The target is the addiction module antidote protein, HigA family, from Alphaproteobacteria.

Target sequence: MARSTAAVGPRDWLPNPTPADILLEDFLKPIGMSQTALAKAIGLPPRRINEIVRGKRAVSADIDLRLGRYWRLSDGFWLGLQNSYDLME

Starting minibinder sequence: SKIEKRLRQIEYVLKAFTRIASELIDVIVKGKPDSEVALKVLEPATKTAGRILKEISEKIIEELNQ

A model of the two together, with the target as the first chain:
């Protein structure tokens, strides 16, 4: 009887969606936009966008403004998602 | 409790996606050139929220049945 060696992670409940998950899954993928295309459109290096999507870089005020204005969202939209996510964790 | 945590996850998801929807609806109502893009994001965002909420609800049911 094997048990404690399961490959399942330390939690068996769904993680909270991050701002990065929302950006990738709900904004970029549905419109067929690449991370490189987004970076170019808002004037940032593609590596910067990739780091955000991978969860390696938090959304800064500058990034929030660039992303929000590209989609005509309120200033602080992405920072607000980040804050809500952080308070849940 | 685990159930309480799941209910708080539902609250978080609802707040996040309600804000997303509200912002996109505002863009659409204003009738700007961006309204086509906002529509393309709104529909999948609604589906994403529904899928996540369903998964959390299924987890609650599993935990109640244990």
């Amino acid at each position: 009887m094997a048990r404690s060696t399961a490959a399942v992670g330390p939690r068996d409940w769904l993680p909270n969606p991050t701002p990065a998950d929302i950006l990738l899954e709900d904004f970029l993928k549905p419109i067929g936009m690449s991370q490189t295309a987004l970076a170019k459109a808002i004037g940032l290096p593609p590596r910067r966008i990739n780091e955000i999507v991978r969860g390696k870089r938090a959304v800064s005020a500058d990034i929030d403004l660039r992303l929000g204005r590209y989609w005509r969202l309120s200033d602080g939209f992405w920072l607000g998602l980040q804050n809500s996510y952080d308070l849940m964790e | 409790s685990k159930i309480e945590k799941r209910l708080r996850q539902i609250e978080y998801v609802l707040k996040a996606f309600t804000r997303i929807a509200s912002e996109l609806i505002d863009v659409i109502v204003k009738g700007k050139p961006d309204s086509e893009v906002a529509l393309k994001v709104l529909e999948p965002a609604t589906k994403t929220a529904g899928r996540i909420l369903k998964e959390i609800s299924e987890k609650i049911i599993e935990e109640l049945n244990q």

No binder here has been made or tested; the structures and the effects on binding are all predictions.

The first round puts arginine in place of Thr48, on the binder's second helix. Relative to the starting design, the swap makes the predicted interaction much stronger. Threonine touches the target's Asp26 and forms a hydrogen bond with it. Arginine forms salt bridges with the target's Asp21 and Asp26 and lies against Glu25. A long, positively charged side chain appears to suit this acidic stretch of helix. The variant becomes the working design.

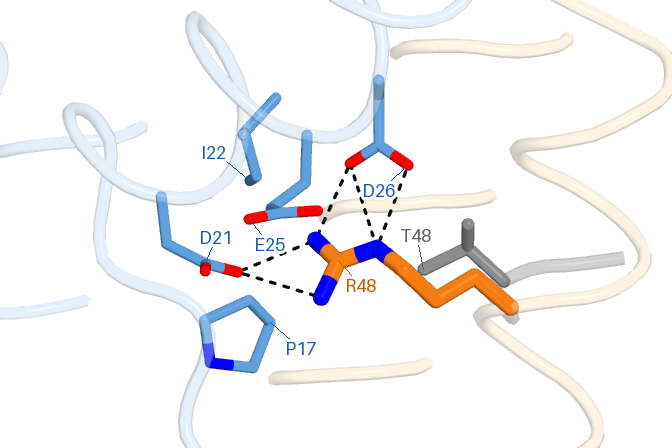
Arginine (orange) in place of the binder's Thr48 (gray), with target residues, including Asp21, Glu25 and Asp26, in blue. Only one of the repeated predictions is pictured each time, with dashes for its possible hydrogen bonds; the text goes by what most predictions agree on, which may be fewer bonds.

Next comes isoleucine in place of Val41, on the same helix. Predicted affinity goes up. Valine contacts only the target's Phe27, whereas isoleucine also reaches Ile31 and Trp71. One extra carbon probably lets the side chain cover this hydrophobic patch more completely. Ile41 joins the working design.

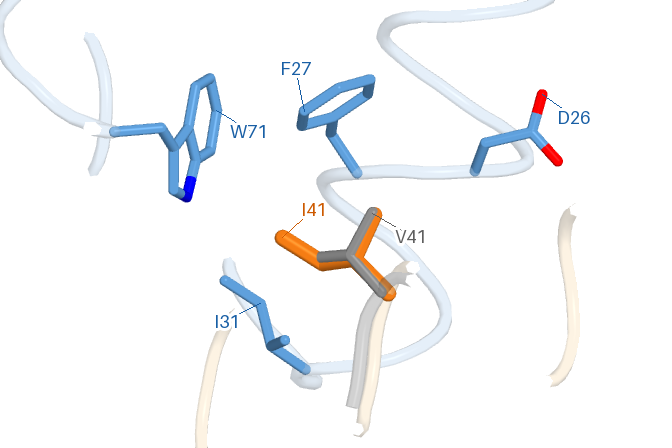
Isoleucine in place of Val41, beside the target's Phe27, Ile31 and Trp71.

Round three places leucine at the site of Glu23, on the binder's first helix. Computationally, this binder compares very unfavorably with the working design. Glutamate makes hydrogen bonds to both the backbone and the side chain of the target's Ser74 and rests against Phe77. Leucine, whose side chain cannot form such bonds, touches only the target's Leu73. Loss of this polar anchor is the likely cause, and Glu23 stays.

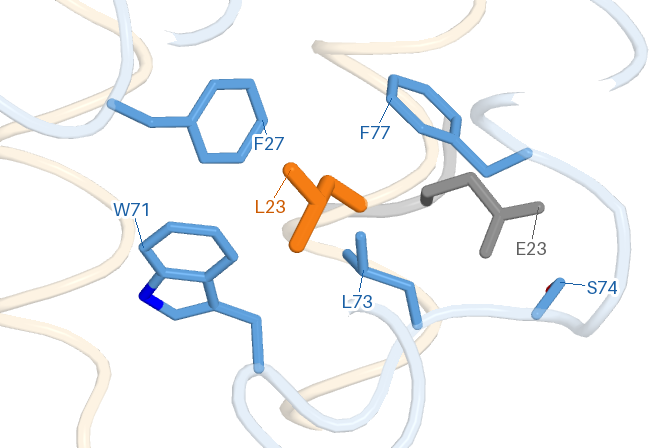
Leucine in place of Glu23, near the target's Leu73, Ser74 and Phe77.

Round four tries threonine in place of Ile41, and binding drops in the model. Threonine keeps the contact with the target's Phe27 but gives up Ile31 and Trp71. It branches as isoleucine does, but it is shorter and carries a hydroxyl, so it presumably offers too little nonpolar surface. The working design keeps Ile41.

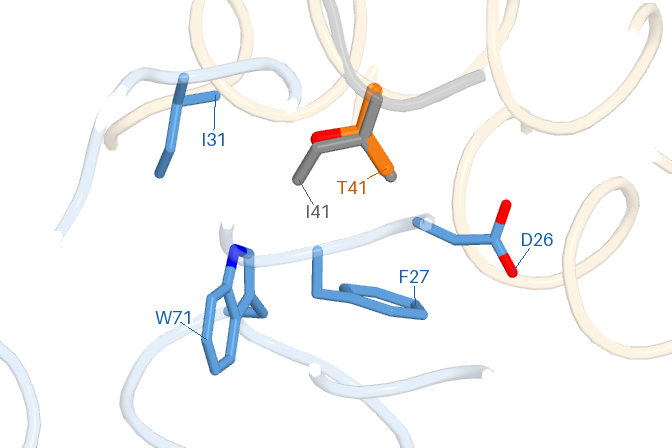
Threonine in place of Ile41, with the target's Phe27, Ile31 and Trp71.

Consider proline in place of Arg19, within the first helix. Think of this swap as a large downgrade to predicted binding. Arginine lies against the target's Phe77 and Gly80 and bonds to the Gly80 backbone, while proline retains only Phe77. Nearby, the binder's Ile20 loses the target's Ile22, and the binder's Glu23 loses Phe77. Proline lacks the backbone hydrogen that a helix relies on, so local distortion is a plausible explanation. The swap is dropped.

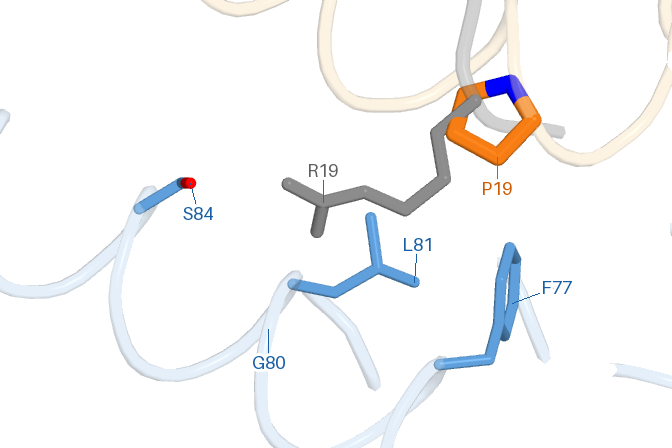
Proline in place of Arg19, near the target's Phe77, Gly80 and Leu81.

Swapping in aspartate in place of Lys40, on the second helix, is expected to leave binding about as good as before. Both side chains merely graze the target's Pro30 and Ile31. With so little contact, even a reversal of charge seems to matter little. Lys40 remains.

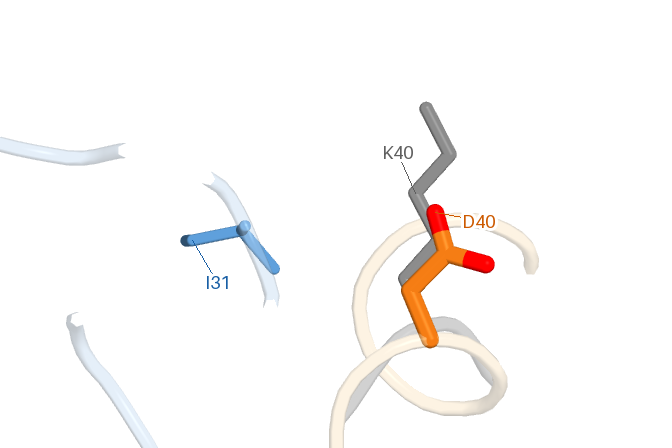
Aspartate in place of Lys40, beside the target's Ile31.

Round seven combines leucine in place of Glu23 with lysine in place of Glu62. Relative to the working design, the pair makes the modelled interaction much weaker. Leucine again trades the hydrogen bonds to the target's Ser74 for contact with Leu73, and the binder's Asp34 loses a salt bridge to the target's Arg72. Position 62, on the second helix, has no consistent contact before or after. Round three suggests that leucine alone could account for the result. Neither swap is kept.

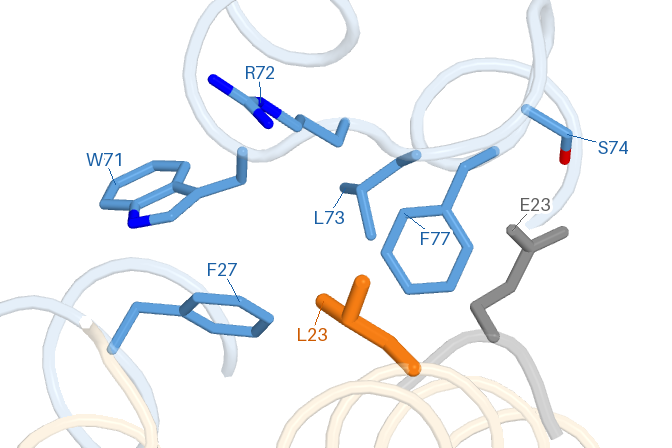
Leucine in place of Glu23, with the target's Arg72, Leu73, Ser74 and Phe77.

With lysine in place of Arg48, predicted affinity goes down. Lysine preserves the salt bridge to the target's Asp26 but lacks arginine's contact with Glu25, and the binder's Phe17 also loses touch with Asp26. Positive charge is apparently only part of the requirement: arginine's longer reach and broad, flat tip may fit this surface better. Arg48 is retained.

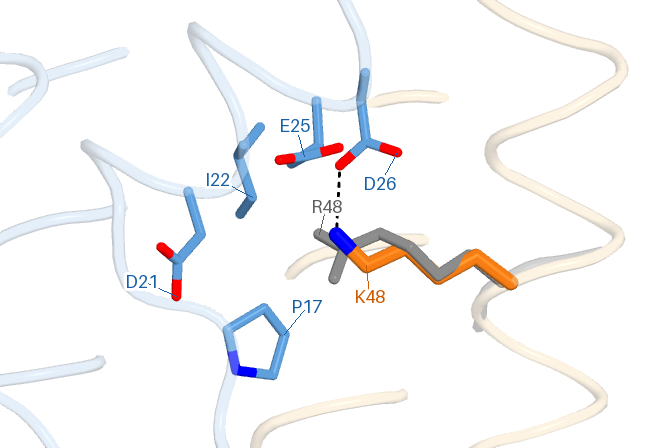
Lysine in place of Arg48, near the target's Asp21, Glu25 and Asp26.

Round nine puts glutamate in place of Pro44, on the second helix. In the calculation, this variant binds less favorably than the working design. Both residues rest on the target's Pro30, and contacts elsewhere are both gained and lost, so they offer no clear explanation. One possibility is repulsion from the target's acidic Glu25 and Asp26. Pro44 stays.

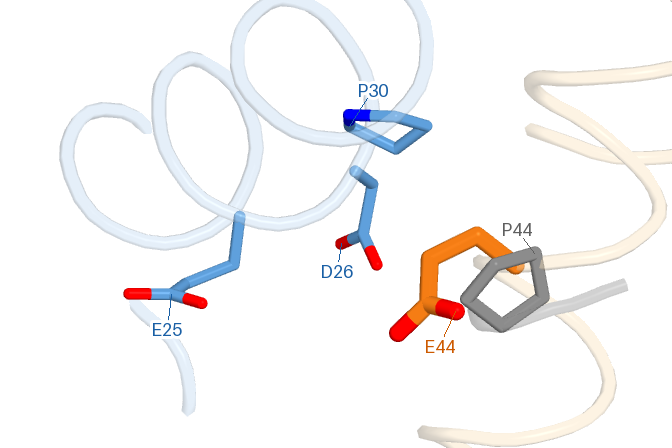
Glutamate in place of Pro44, with the target's Glu25, Asp26 and Pro30.

Round ten tries lysine in place of Leu24, on the first helix, and modelled binding falls. Leucine only brushes the target's Leu73, while lysine makes a hydrogen bond to the backbone of Trp71. However, the binder's Ile20, Val37 and Ile41 lose contact with the target's Ile22, Ile31 and Trp71, respectively. The new bond probably cannot repay the disturbance that a charge causes among hydrophobic residues. Leu24 is kept.

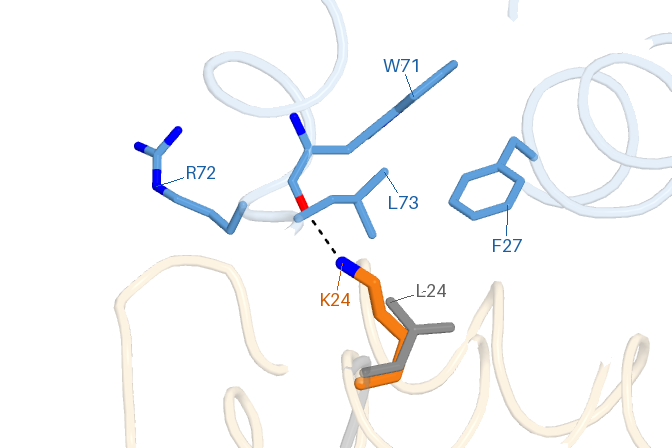
Lysine in place of Leu24, near the target's Phe27, Trp71 and Leu73.

Now take arginine in place of Glu23 together with glutamate in place of Ile41. The pair amounts to a large downgrade in predicted binding. Beforehand, Glu23 bonds to the target's Ser74, and Ile41 meets the target's Phe27, Ile31 and Trp71. Afterward, the binder cannot be placed reliably on the target, so its contacts are unknown. Reversing the anchor's charge and adding an acid to a hydrophobic patch could each do harm, but their shares cannot be separated. Both swaps are set aside.

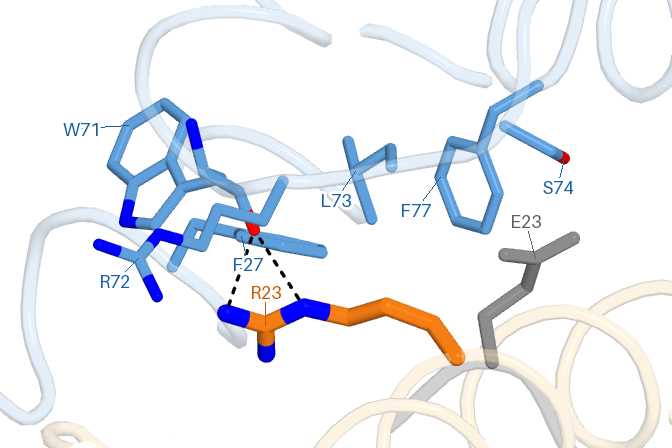
Arginine in place of Glu23, with the target's Arg72, Ser74 and Phe77.

Swapping in tyrosine in place of Lys5 and isoleucine in place of Ala16, both on the first helix, is predicted to give a stronger binder. Lysine scarcely reaches the target's Glu89, whereas tyrosine hydrogen-bonds to Asn16 and lies against Met88. Alanine only skims the target's Ile22 and Leu81, whereas isoleucine settles against Pro17 and Leu81. Both larger side chains seem to fill unused space, although neither can be credited alone. Both enter the working design.

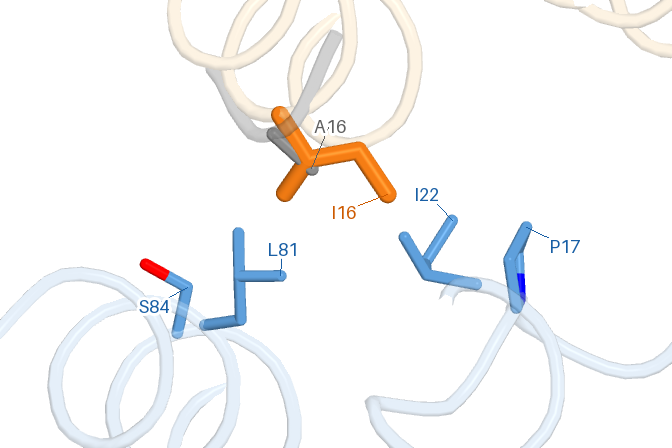
Isoleucine in place of Ala16, among the target's Pro17, Ile22 and Leu81.

Round thirteen puts aspartate in place of Phe17, on the first helix. Relative to the working design, the predicted interaction is weaker. The phenylalanine ring rests on the target's Ile22, while aspartate finds no lasting partner. The binder's Ile41 also loses the target's Trp71. A short, charged side chain is probably a poor cover for this nonpolar spot, particularly with the target's Asp26 nearby. Phe17 remains.

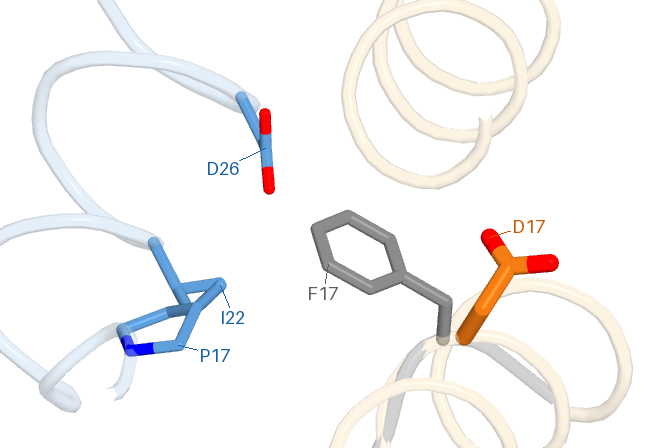
Aspartate in place of Phe17, near the target's Pro17, Ile22 and Asp26.

For phenylalanine in place of Ile20, one turn along that helix, computed affinity is down. Isoleucine contacts the target's Ile22 and Phe77. The ring keeps Phe77 and adds the target's Asp26 and Phe27, but it leaves Ile22, and the binder's Val37 separates from the target's Ile31. Since both side chains are hydrophobic, shape is the likelier issue, with the ring perhaps too bulky to seat well. Ile20 stays.

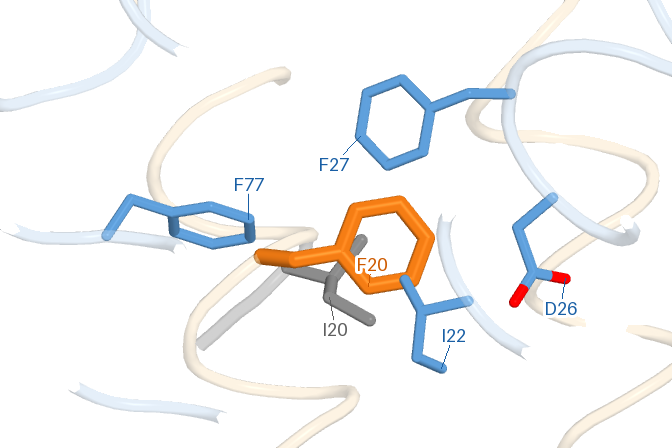
Phenylalanine in place of Ile20, with the target's Ile22, Asp26, Phe27 and Phe77.

Round fifteen introduces glycine in place of Pro33, in the loop between the binder's helices. Computationally, this variant binds more favorably than the working design. Proline presses against the target's Arg72. Glycine hardly touches that residue, but the backbone of the binder's neighboring Lys32 now forms a hydrogen bond to it. Glycine's flexibility may let the loop turn to make this bond. Gly33 is carried forward.

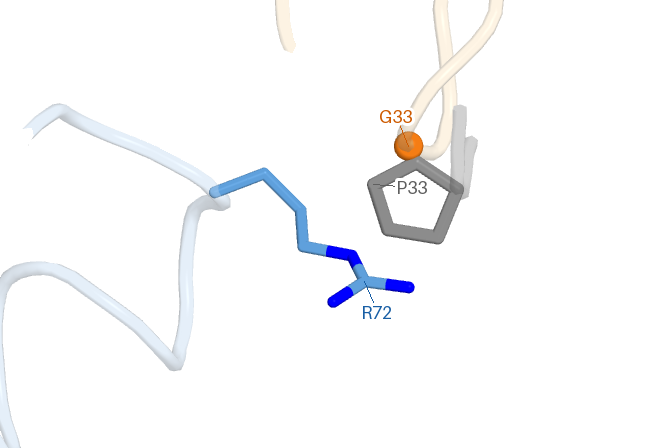
Glycine in place of Pro33, beside the target's Arg72.

Round sixteen tries arginine in place of Lys32, and binding holds about steady in the model. Lysine lies against the target's Arg72 and bonds to it through the binder's backbone. The new arginine instead bonds to the backbone of Arg72. One link seems to substitute for the other, and the working design keeps Lys32.

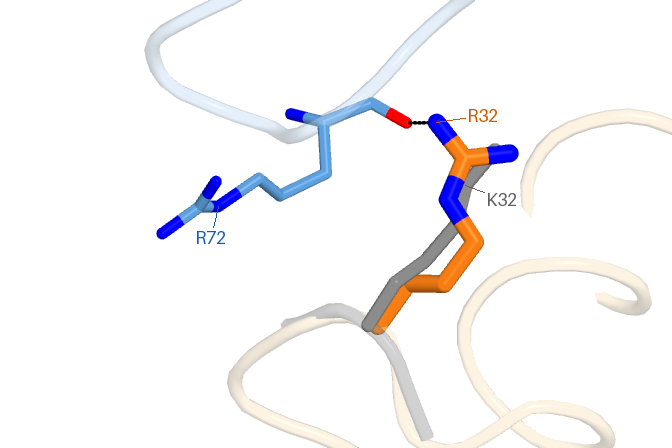
Arginine in place of Lys32, beside the target's Arg72.

Think of valine in place of Arg19 as a roughly neutral swap for predicted binding. In the current working design, arginine simply lies against the target's Phe77, and valine does the same. The charge appears dispensable, which supports the inference that proline's effect in round five comes from the backbone. Arg19 is left in place.

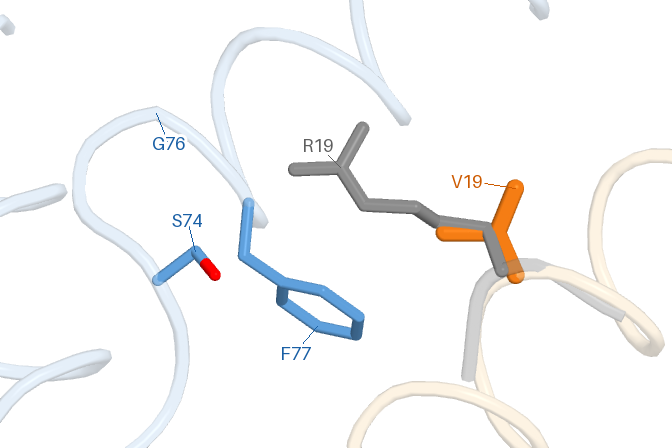
Valine in place of Arg19, near the target's Ser74, Gly76 and Phe77.

Swapping in valine in place of Arg48 is expected to leave a weaker binder. Arginine's salt bridge to the target's Asp26 and its contact with Glu25 disappear, and valine makes only glancing contact with the target's Arg3 and Asp26. The binder's Ala45 also loses Asp26. A short, nonpolar side chain presumably has little to offer this acidic surface, so Arg48 stays.

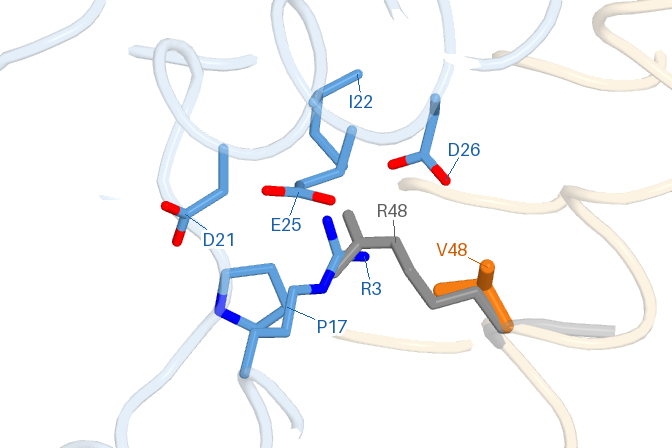
Valine in place of Arg48, with the target's Arg3, Asp21, Glu25 and Asp26.

The best design of the series is the working design from round fifteen. It differs from the start by Tyr5, Ile16, Gly33, Ile41 and Arg48. Its predicted binding is far better than that of the start, and its interface is modelled with confidence.

Final sequence: SKIEYRLRQIEYVLKIFTRIASELIDVIVKGKGDSEVALKILEPATKRAGRILKEISEKIIEELNQ

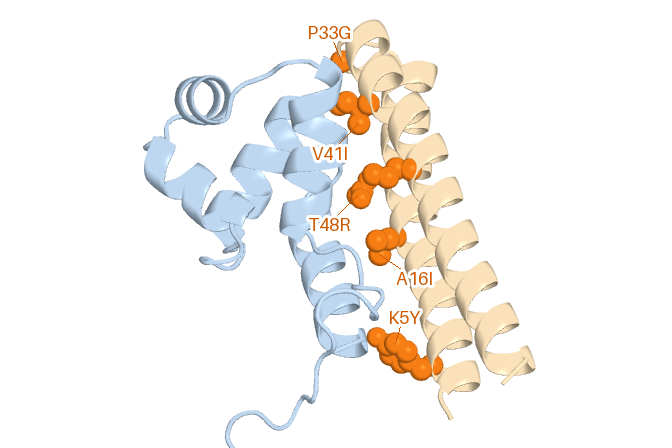
The whole final complex, with the target in pale blue, the binder in pale orange and the side chains that differ from the start as orange spheres.

Against this target, the predictions favor a hydrophobic center held between two polar anchors. One anchor is arginine at binder position 48, facing the target's Glu25 and Asp26, where it outperforms threonine, lysine and valine. The other is glutamate at position 23, hydrogen-bonded to the target's Ser74. Between them, the preference is for nonpolar side chains of fitting size: the binder's Ile41 against the target's Phe27, Ile31 and Trp71, its Ile20 against Ile22 and Phe77, and its Phe17 against Ile22.

Farther out, the predictions favor the binder's Tyr5 and Ile16 as a pair, flanking Tyr12, which contacts the target broadly but is never varied. They also favor glycine at binder position 33, where the loop meets the target's Arg72. Binder positions 19, 32 and 40 tolerate valine, arginine and aspartate, respectively, without clear gain.

The predictions disfavor proline at binder position 19, leucine at 23, an aromatic ring as bulky as phenylalanine at 20, and smaller or polar side chains at 41. They likewise weigh against new charges in or beside the hydrophobic center, such as aspartate at 17, lysine at 24 and glutamate at 44.